The binder covered a surface of the Bacteroidota UPF0301 protein EYN71_12225 where a loop near the start of the chain lay beside a helix and tail from its far end. This patch mixed aromatic rings and prolines with histidines and charged side chains. All structures and effects described here were computed, and none came from a binding measurement.

Target sequence: MAPNNLKPKKGRLLISKPYLHDPYFKRSVVLLTEHNKEGSVGFILNKQVDLNIGEAIEEFPEFESKLFLGGPVEKDSLYYIHTMGDTISDSVQIAKGIYWGGNFEVLKVLIENKKIKQSELKFFMGYSGWSSDQLAHELKNDSWIVADINKTDIINDLPENLWANLLRGMGKDYAVLANFPEHPSLN

Starting minibinder, 65 residues: MTVEEYAALADRISRRLDALEELIEILERSDGGDSEYGRAVRREYERLRRIYKRVFIAYREAADQ

Modelled complex:
């Protein structure tokens, strides 16, 4: 098996190894929104919560969008990624065409006027955080694969398929990881 | 052991790990995690995580054949 040589950075993905057994991070794909000397921050892309945004936020415009568990930190706080950085002020760019946050009132106006589609936006409760050297330690322990987004539709891909599809798209050495057993009898 | 046998073993260990994770969560909510029982549960959880990683390595080696 060839080792992955990419370093973590803002806009890259962390793909958990199949043997990473953790209540939040098993079979997870994390989008890093920050990576520096003080630590790292990201959102788990593929852990859907059975709750729509309108159920979580009072007086939210009509919009069918499931929430995702972005991570264990501040699980009561709402975060979002989107493709509307030129329109939603104060958005922070994390990769080409991908932003997080920004003016929430502008977001609601875009939704009310049907100027943003479900395919352009993803909501999270909470986020994932790593202290200073914590992520480097986990990488040294072979817990994660670092990958570029490339052509992956991280907003629209079905959450249940994202982890395996990313691995299969990275070549035979990584595709074998996607075949590592999960809980087929409990699915 | 065959690839299929390693897969079955990994599945069994993973189900046990899930059960221990649930138990640890319950104990931490009640502050029982610091008890002798809670510490024993944590030790077993970490032991099985190490075994799970070894089974993955064996599965990968068998699948590479």
């Amino acid at each position: 098996m060839a080792p992955n040589n990419l370093k973590p950075k803002k806009g890259r993905l962390l793909i958990s190894k199949p043997y990473l057994h953790d209540p939040y991070f098993k079979r997870s794909v994390v989008l890093l929104t920050e990576h520096n000397k003080e630590g790292s921050v990201g959102f788990i892309l593929n852990k859907q919560v059975d709750l729509n945004i309108g159920e979580a936020i009072e007086e939210f415009p009509e919009f069918e969008s499931k929430l995702f568990l972005g991570g264990p930190v501040e699980k009561d706080s709402l975060y979002y990624i989107h493709t509307m950085g030129d329109t939603i002020s104060d958005s922070v760019q994390i990769a080409k065409g991908i932003y997080w946050g920004g003016n929430f009132e502008v977001l609601k106006v875009l939704i009310e006027n049907k100027k943003i589609k479900q395919s352009e936006l993803k909501f999270f409760m909470g986020y994932s955080g790593w202290s200073s050297d914590q992520l480097a330690h986990e990488l040294k322990n072979d817990s994660w694969i670092v990958a570029d987004i490339n052509k992956t539709d991280i907003i629209n891909d079905l959450p249940e398929n994202l982890w395996a599809n990313l691995l299969r798209g990275m070549g035979k050495d990584y595709a074998v990881l996607a075949n590592f057993p999960e809980h087929p009898s409990l699915n | 052991m065959t690839v299929e046998e390693y897969a079955a073993l990994a599945d069994r260990i993973s189900r046990r790990l899930d059960a221990l994770e649930e138990l640890i969560e319950i104990l931490e909510r009640s502050d029982g995690g610091d008890s002798e029982y809670g510490r024993a549960v944590r030790r077993e959880y970490e032991r099985l995580r190490r075994i799970y990683k070894r089974v993955f390595i064996a599965y990968r080696e068998a699948a590479d054949q």

The starting design met the target with two helices. On the first, binder A10 lay against target F180 and P181, and binder D18 formed a salt bridge with target K26. On the second, binder Y52, K53, F56 and Y59 covered a largely nonpolar patch made of target P18, Y19, L177 and F180. Side chains from both helices surrounded target H21. Each round applied replacements to the working design, the best found up to that point, and was judged against it.

Round 1 combined D11S and F56I and gave a predicted loss. Binder D11 had only grazed the target's tail, whereas binder F56 had rested against target P18, Y19, L177 and F180. The variant could not be placed reliably on the target. A short, branched isoleucine may cover that patch less well than a flat ring, although the two replacements were not separated.

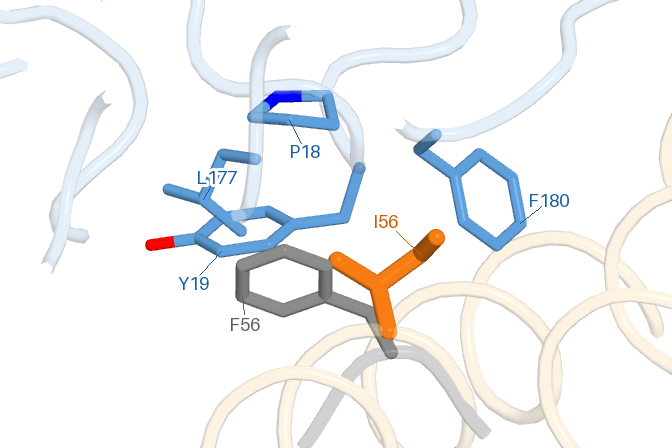
F56I is shown with target P18, Y19, L177 and F180, the old side chain in gray, the new one in orange and target residues in blue. The close-ups each come from a single predicted structure, whose polar contacts are dashed; the description keeps to bonds found in a majority of the models.

With D11H, Y52Q and R60Y in round 2, computed binding went down. Binder D11 and R60 had made only glancing contacts, but binder Y52 had leaned on target Y19 and H21. Losing that ring was a plausible cause, though no dependable model of the complex emerged to show what the new side chains did.

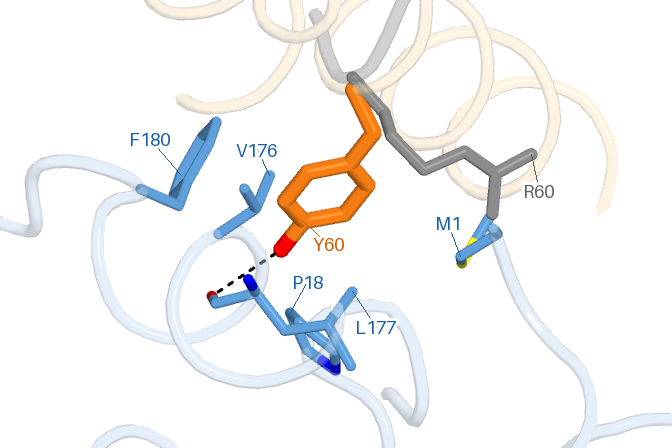
R60Y is shown with target M1, P18, V176, L177 and F180.

Round 3 introduced A10V, R15A and Y45F, and predicted binding was weaker. The variant's position on the target was uncertain. Phenylalanine lacks the hydroxyl through which binder Y45 had hydrogen-bonded to the backbone of target H21, and valine may have been too bulky where binder A10 met target F180 and P181. Binder R15 had held no lasting contact. The starting sequence remained the working design.

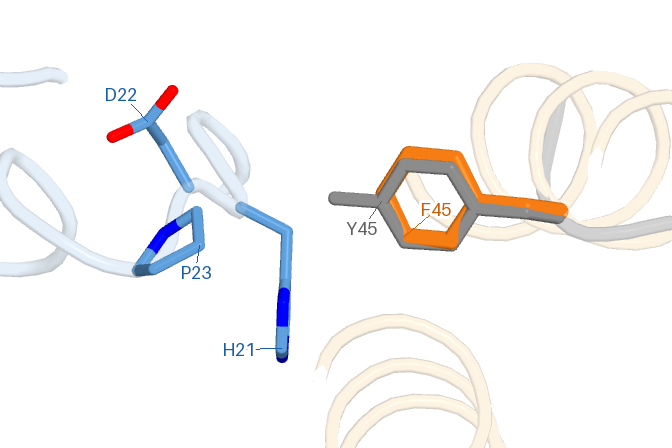
Y45F is shown with target H21, D22 and P23, with the variant laid onto the earlier design's pose.

In round 4, R49K and Y59W produced a predicted gain. Binder K49 gave up the arginine's hydrogen bond to the backbone of target H21 and only brushed that residue. Binder Y59 had touched target F180, and the larger tryptophan extended this contact to target V176 and N179. Nearby, binder R60 gained a salt bridge with target D173 and contact with target V176. Broader coverage by the indole ring was the likelier source of the gain, but neither replacement was tested alone. Both entered the working design.

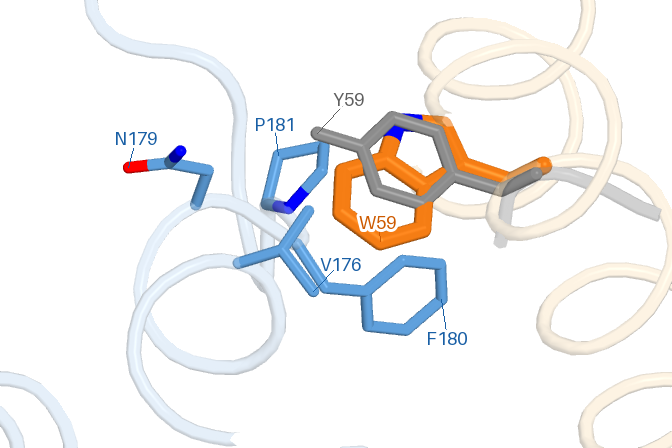
Y59W is shown with target V176, N179, F180 and P181.

D11E and R15M, in round 5, left computed binding about the same. The contact of binder residue 11 shifted from target P184 to P181, and binder M15 settled against target H183, which the arginine had scarcely reached. These adjustments along the target's tail brought no evident net benefit and were not kept.

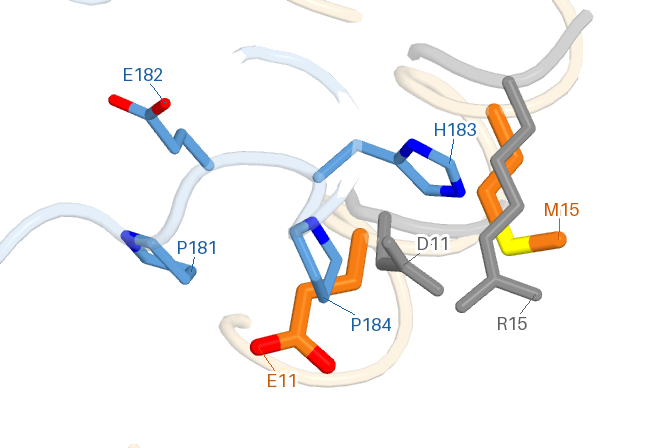
D11E and R15M are shown with target P181, E182, H183 and P184.

Round 6 tested F56M alone, and the result was a large predicted loss. Binder F56 had sat among target P18, Y19, L177 and F180, and without it no reliable complex was obtained. Since methionine is also hydrophobic, nonpolar character alone appeared insufficient. The site probably favored a rigid, flat ring that could lie against the target's proline and aromatic side chains.

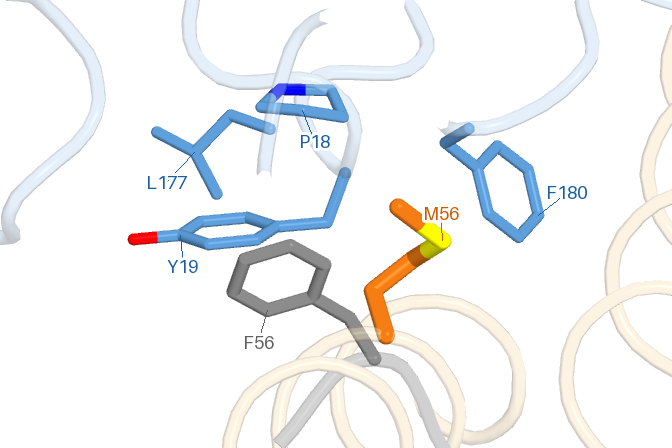
F56M is shown with target P18, Y19, L177 and F180.

Round 7 paired D18W with F56M, and predicted binding was much weaker. Besides losing the ring at binder position 56, the variant lost the carboxylate of binder D18, which had formed a salt bridge with target K26 and a hydrogen bond with target H183. Its binding mode was unresolved. Because F56M alone had caused a large predicted loss, the effect of the tryptophan could not be judged.

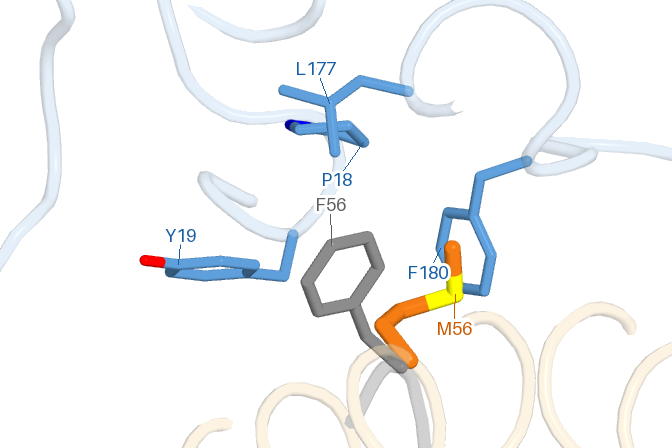
F56M is shown with target P18, Y19, L177 and F180, with the variant superimposed on the earlier design's pose.

The round 8 variant, carrying D18L and F56Q, was expected to be a far weaker binder. It found no well-defined position on the target. Leucine could not reproduce the charge pairing of binder D18 with target K26, and glutamine offered a polar amide to the nonpolar patch that binder F56 had covered. Either change could have contributed.

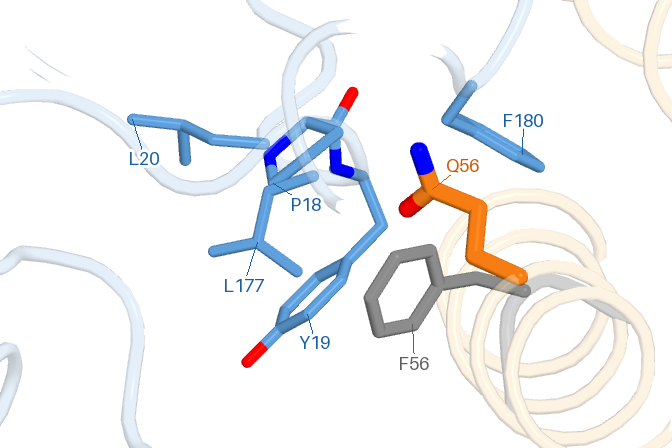
F56Q is shown with target P18, Y19, L20, L177 and F180, with the variant laid onto the earlier design's pose.

When K53E accompanied F56M in round 9, computed binding went down sharply. Binder K53 had lain along target Y19 and hydrogen-bonded to the backbone of target N141, a bond that glutamate could not donate. No trustworthy structure was available for the variant, and the presence of F56M masked any separate cost of reversing the charge.

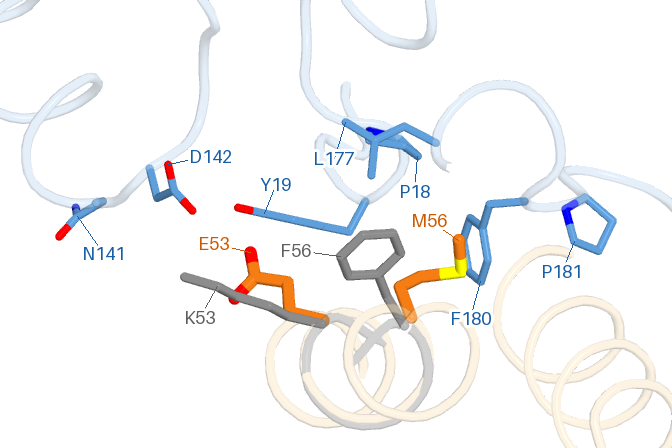
F56M and K53E are shown with target P18, Y19, N141, D142, L177 and F180, with the variant superimposed on the earlier design's pose.

Round 10 made the replacements K49Q, K53M and R60Q, for a predicted loss. Binder Q49 stayed as marginal to target H21 as the lysine had been. Binder M53 preserved the contact with target Y19 but lacked the hydrogen bond to target N141. Binder Q60 lost the salt bridge with target D173 and only skimmed target M1, V176 and L177. The missing polar bonds may together have accounted for the result.

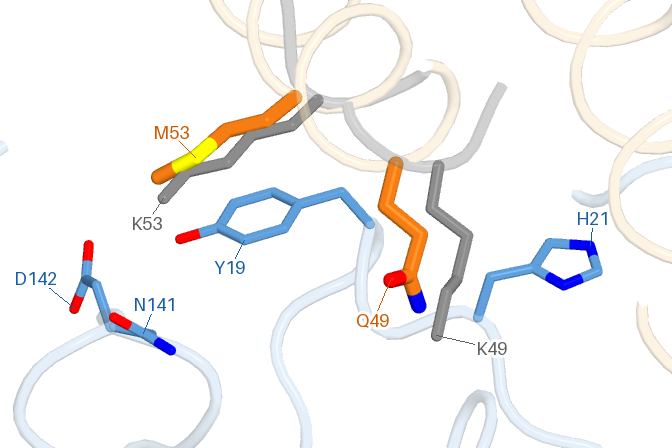
K53M and K49Q are shown with target Y19, H21, N141 and D142.

After E21Q and R60K in round 11, predicted binding was essentially unchanged. Binder Q21 still hydrogen-bonded to target H21 and touched target P23, but the salt bridge with target K26 was gone. Binder K60 met target L177 in place of D173 and V176. Around target H21, binder D18 and Y45 gained hydrogen bonds while binder S14 and Y52 lost their contacts. These exchanges apparently balanced, and the working design was still that of round 4.

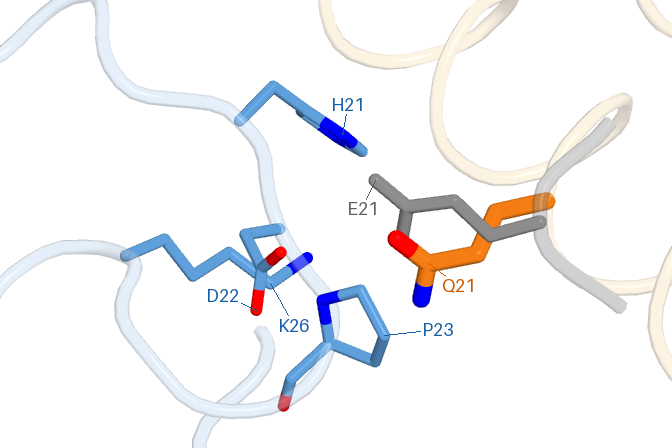
E21Q is shown with target H21, D22, P23 and K26.

Round 12 brought together R15Q, F56H and A63S and gave a large predicted loss. Binder R15 and A63 had been at the fringe of the interface, near target H183 and V176 respectively, which made binder position 56 the main suspect. Histidine is flat but smaller and more polar than phenylalanine, and probably suited the nonpolar patch poorly. The complex was too uncertain to confirm this.

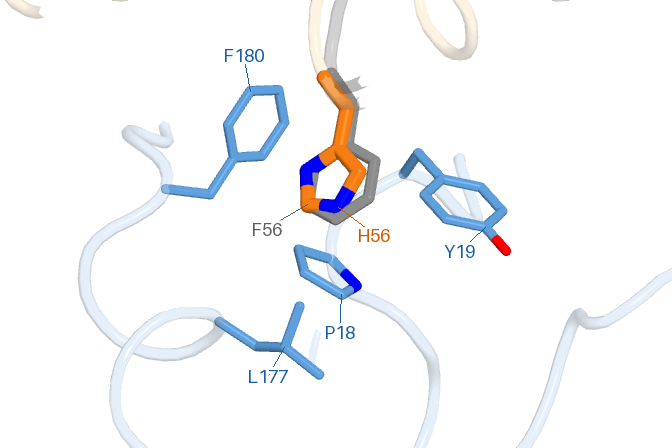
F56H is shown with target P18, Y19, L177 and F180.

With D11M, A19E and E21V in round 13, computed binding went up. Binder M11 lay against target P181, whereas the aspartate had met target P184. Binder V21 kept the contact with target P23 while giving up the glutamate's bonds to target H21 and K26, and binder position 19 had no stable contact before or after. Target H21 gained hydrogen bonds with binder D18 and Y45 and contact with binder K49, but lost its contacts with binder S14 and Y52. Nonpolar side chains may have suited the two target prolines better than carboxylates did, though no single replacement could be credited. All three were carried forward.

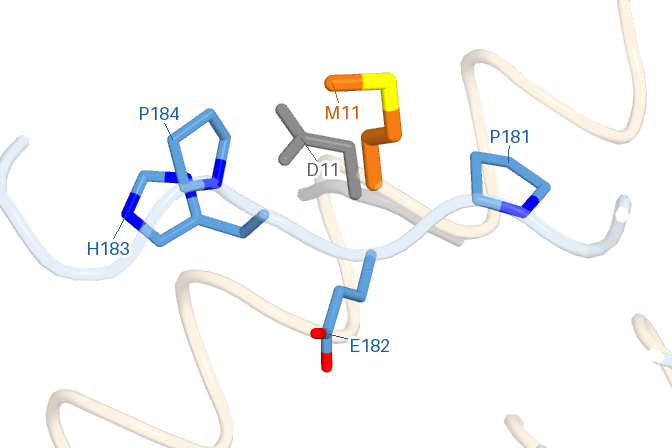
D11M is shown with target P181, E182, H183 and P184.

Round 14 tried A7N, S14D and D64R, and predicted binding was far weaker. Binder A7 had rested on target P181, binder S14 had touched target H183 and hydrogen-bonded to its backbone, and binder D64 had lacked a steady partner. The variant could not be positioned with confidence. Two small interface residues had become larger and more polar, and this round alone did not distinguish their effects.

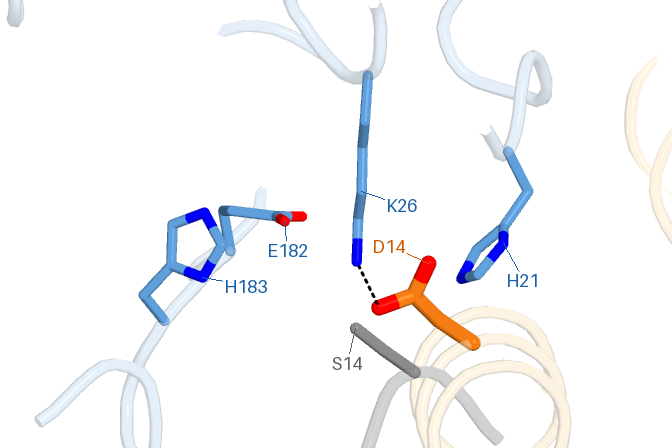
S14D is shown with target H21, K26, E182 and H183.

A10T, R15H and Y45M followed in round 15, and computed binding went down steeply. Binder A10 had lain against target F180 and binder R15 against target H183, while binder Y45 had hydrogen-bonded to both the backbone and the side chain of target H21. The new contacts could not be established. As in round 3, a branched residue at binder position 10 coincided with loss of the tyrosine hydroxyl and the arginine, so crowding and lost contacts were both possible causes.

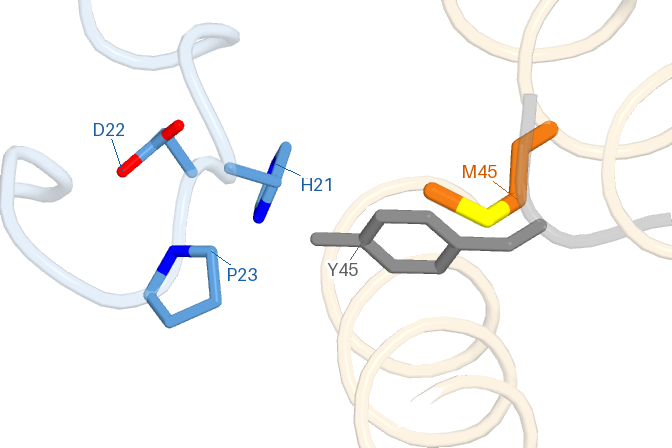
Y45M is shown with target H21, D22 and P23.

Round 16 applied S14D and D64R, and this variant was expected to be a stronger binder. Binder D14 retained the serine's contacts with target H183 and added a salt bridge with target K26, which may have outweighed its closeness to the like charge of target E182. Binder R64 made no steady contact. Both replacements joined the working design. The round 14 variant differed from this one only by A7N, which tied that large predicted loss to the asparagine, probably too bulky or polar to sit against target P181.

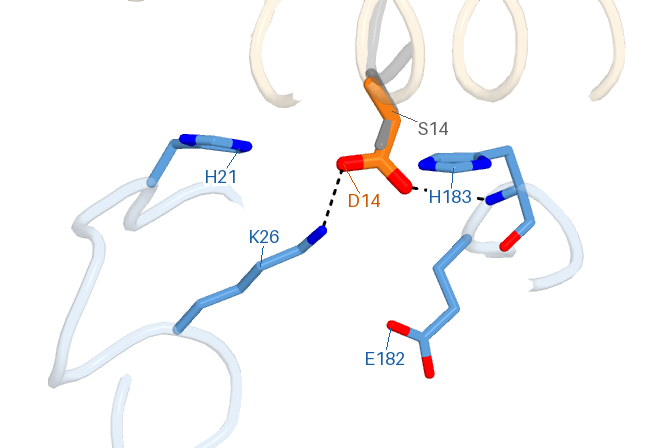
S14D is shown among target H21, K26, E182 and H183.

In round 17, the single replacement R60E yielded a predicted gain and was kept. Arginine and glutamate alike only grazed target M1 and L177, so contacts at binder position 60 did not explain the result. One helical turn away, however, binder R64 now lay against target D173, forming a salt bridge with it and a hydrogen bond to its backbone. Exchanging a neighboring positive charge for a negative one may have helped orient that arginine.

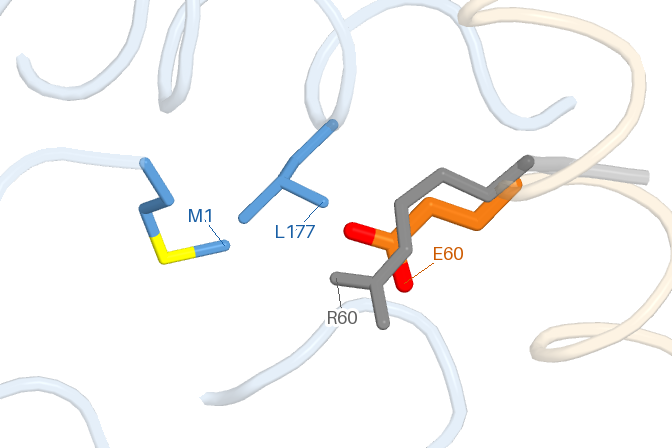
R60E is shown with target M1 and L177.

The round 17 design was the best overall, with predicted binding far stronger than at the start and a confidently modelled interface. It carried D11M, S14D, A19E, E21V, R49K, Y59W, R60E and D64R.

Final sequence: MTVEEYAALAMRIDRRLDELVELIEILERSDGGDSEYGRAVRREYERLKRIYKRVFIAWEEAARQ

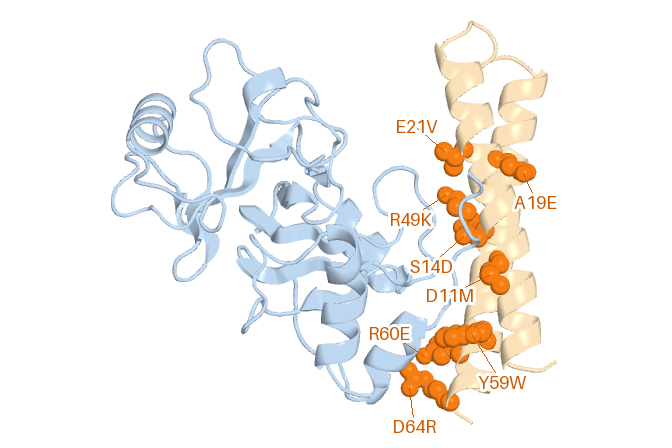
The whole final complex is shown with the target in pale blue, the binder in pale orange and side chains that differ from the start as orange spheres.

Taken together, the predictions favored aromatic coverage of the target's nonpolar patch. The clearest preference was for phenylalanine at binder position 56, against target P18, Y19, L177 and F180: methionine alone caused a large predicted loss, and every other variant lacking the phenylalanine also fell behind. In the best design it was flanked by binder W59 over target V176, N179 and F180, and by binder Y52 and K53 on target Y19. The target prolines were met by nonpolar side chains, binder A7 and M11 at target P181 and binder V21 at target P23, with the small binder A10 against target F180.

At the polar parts of the site, the predictions favored aspartates at binder positions 14 and 18, facing target H21, K26 and H183, and a tyrosine at binder position 45 to hydrogen-bond with target H21. Target D173 was paired with an arginine, binder R64, once glutamate occupied binder position 60. The changes most clearly to avoid were replacing binder F56 and putting asparagine at binder position 7. Enlarging binder A10, or removing binder Y45, Y52 or K53, also accompanied weaker predicted binding, though only in combination with other replacements.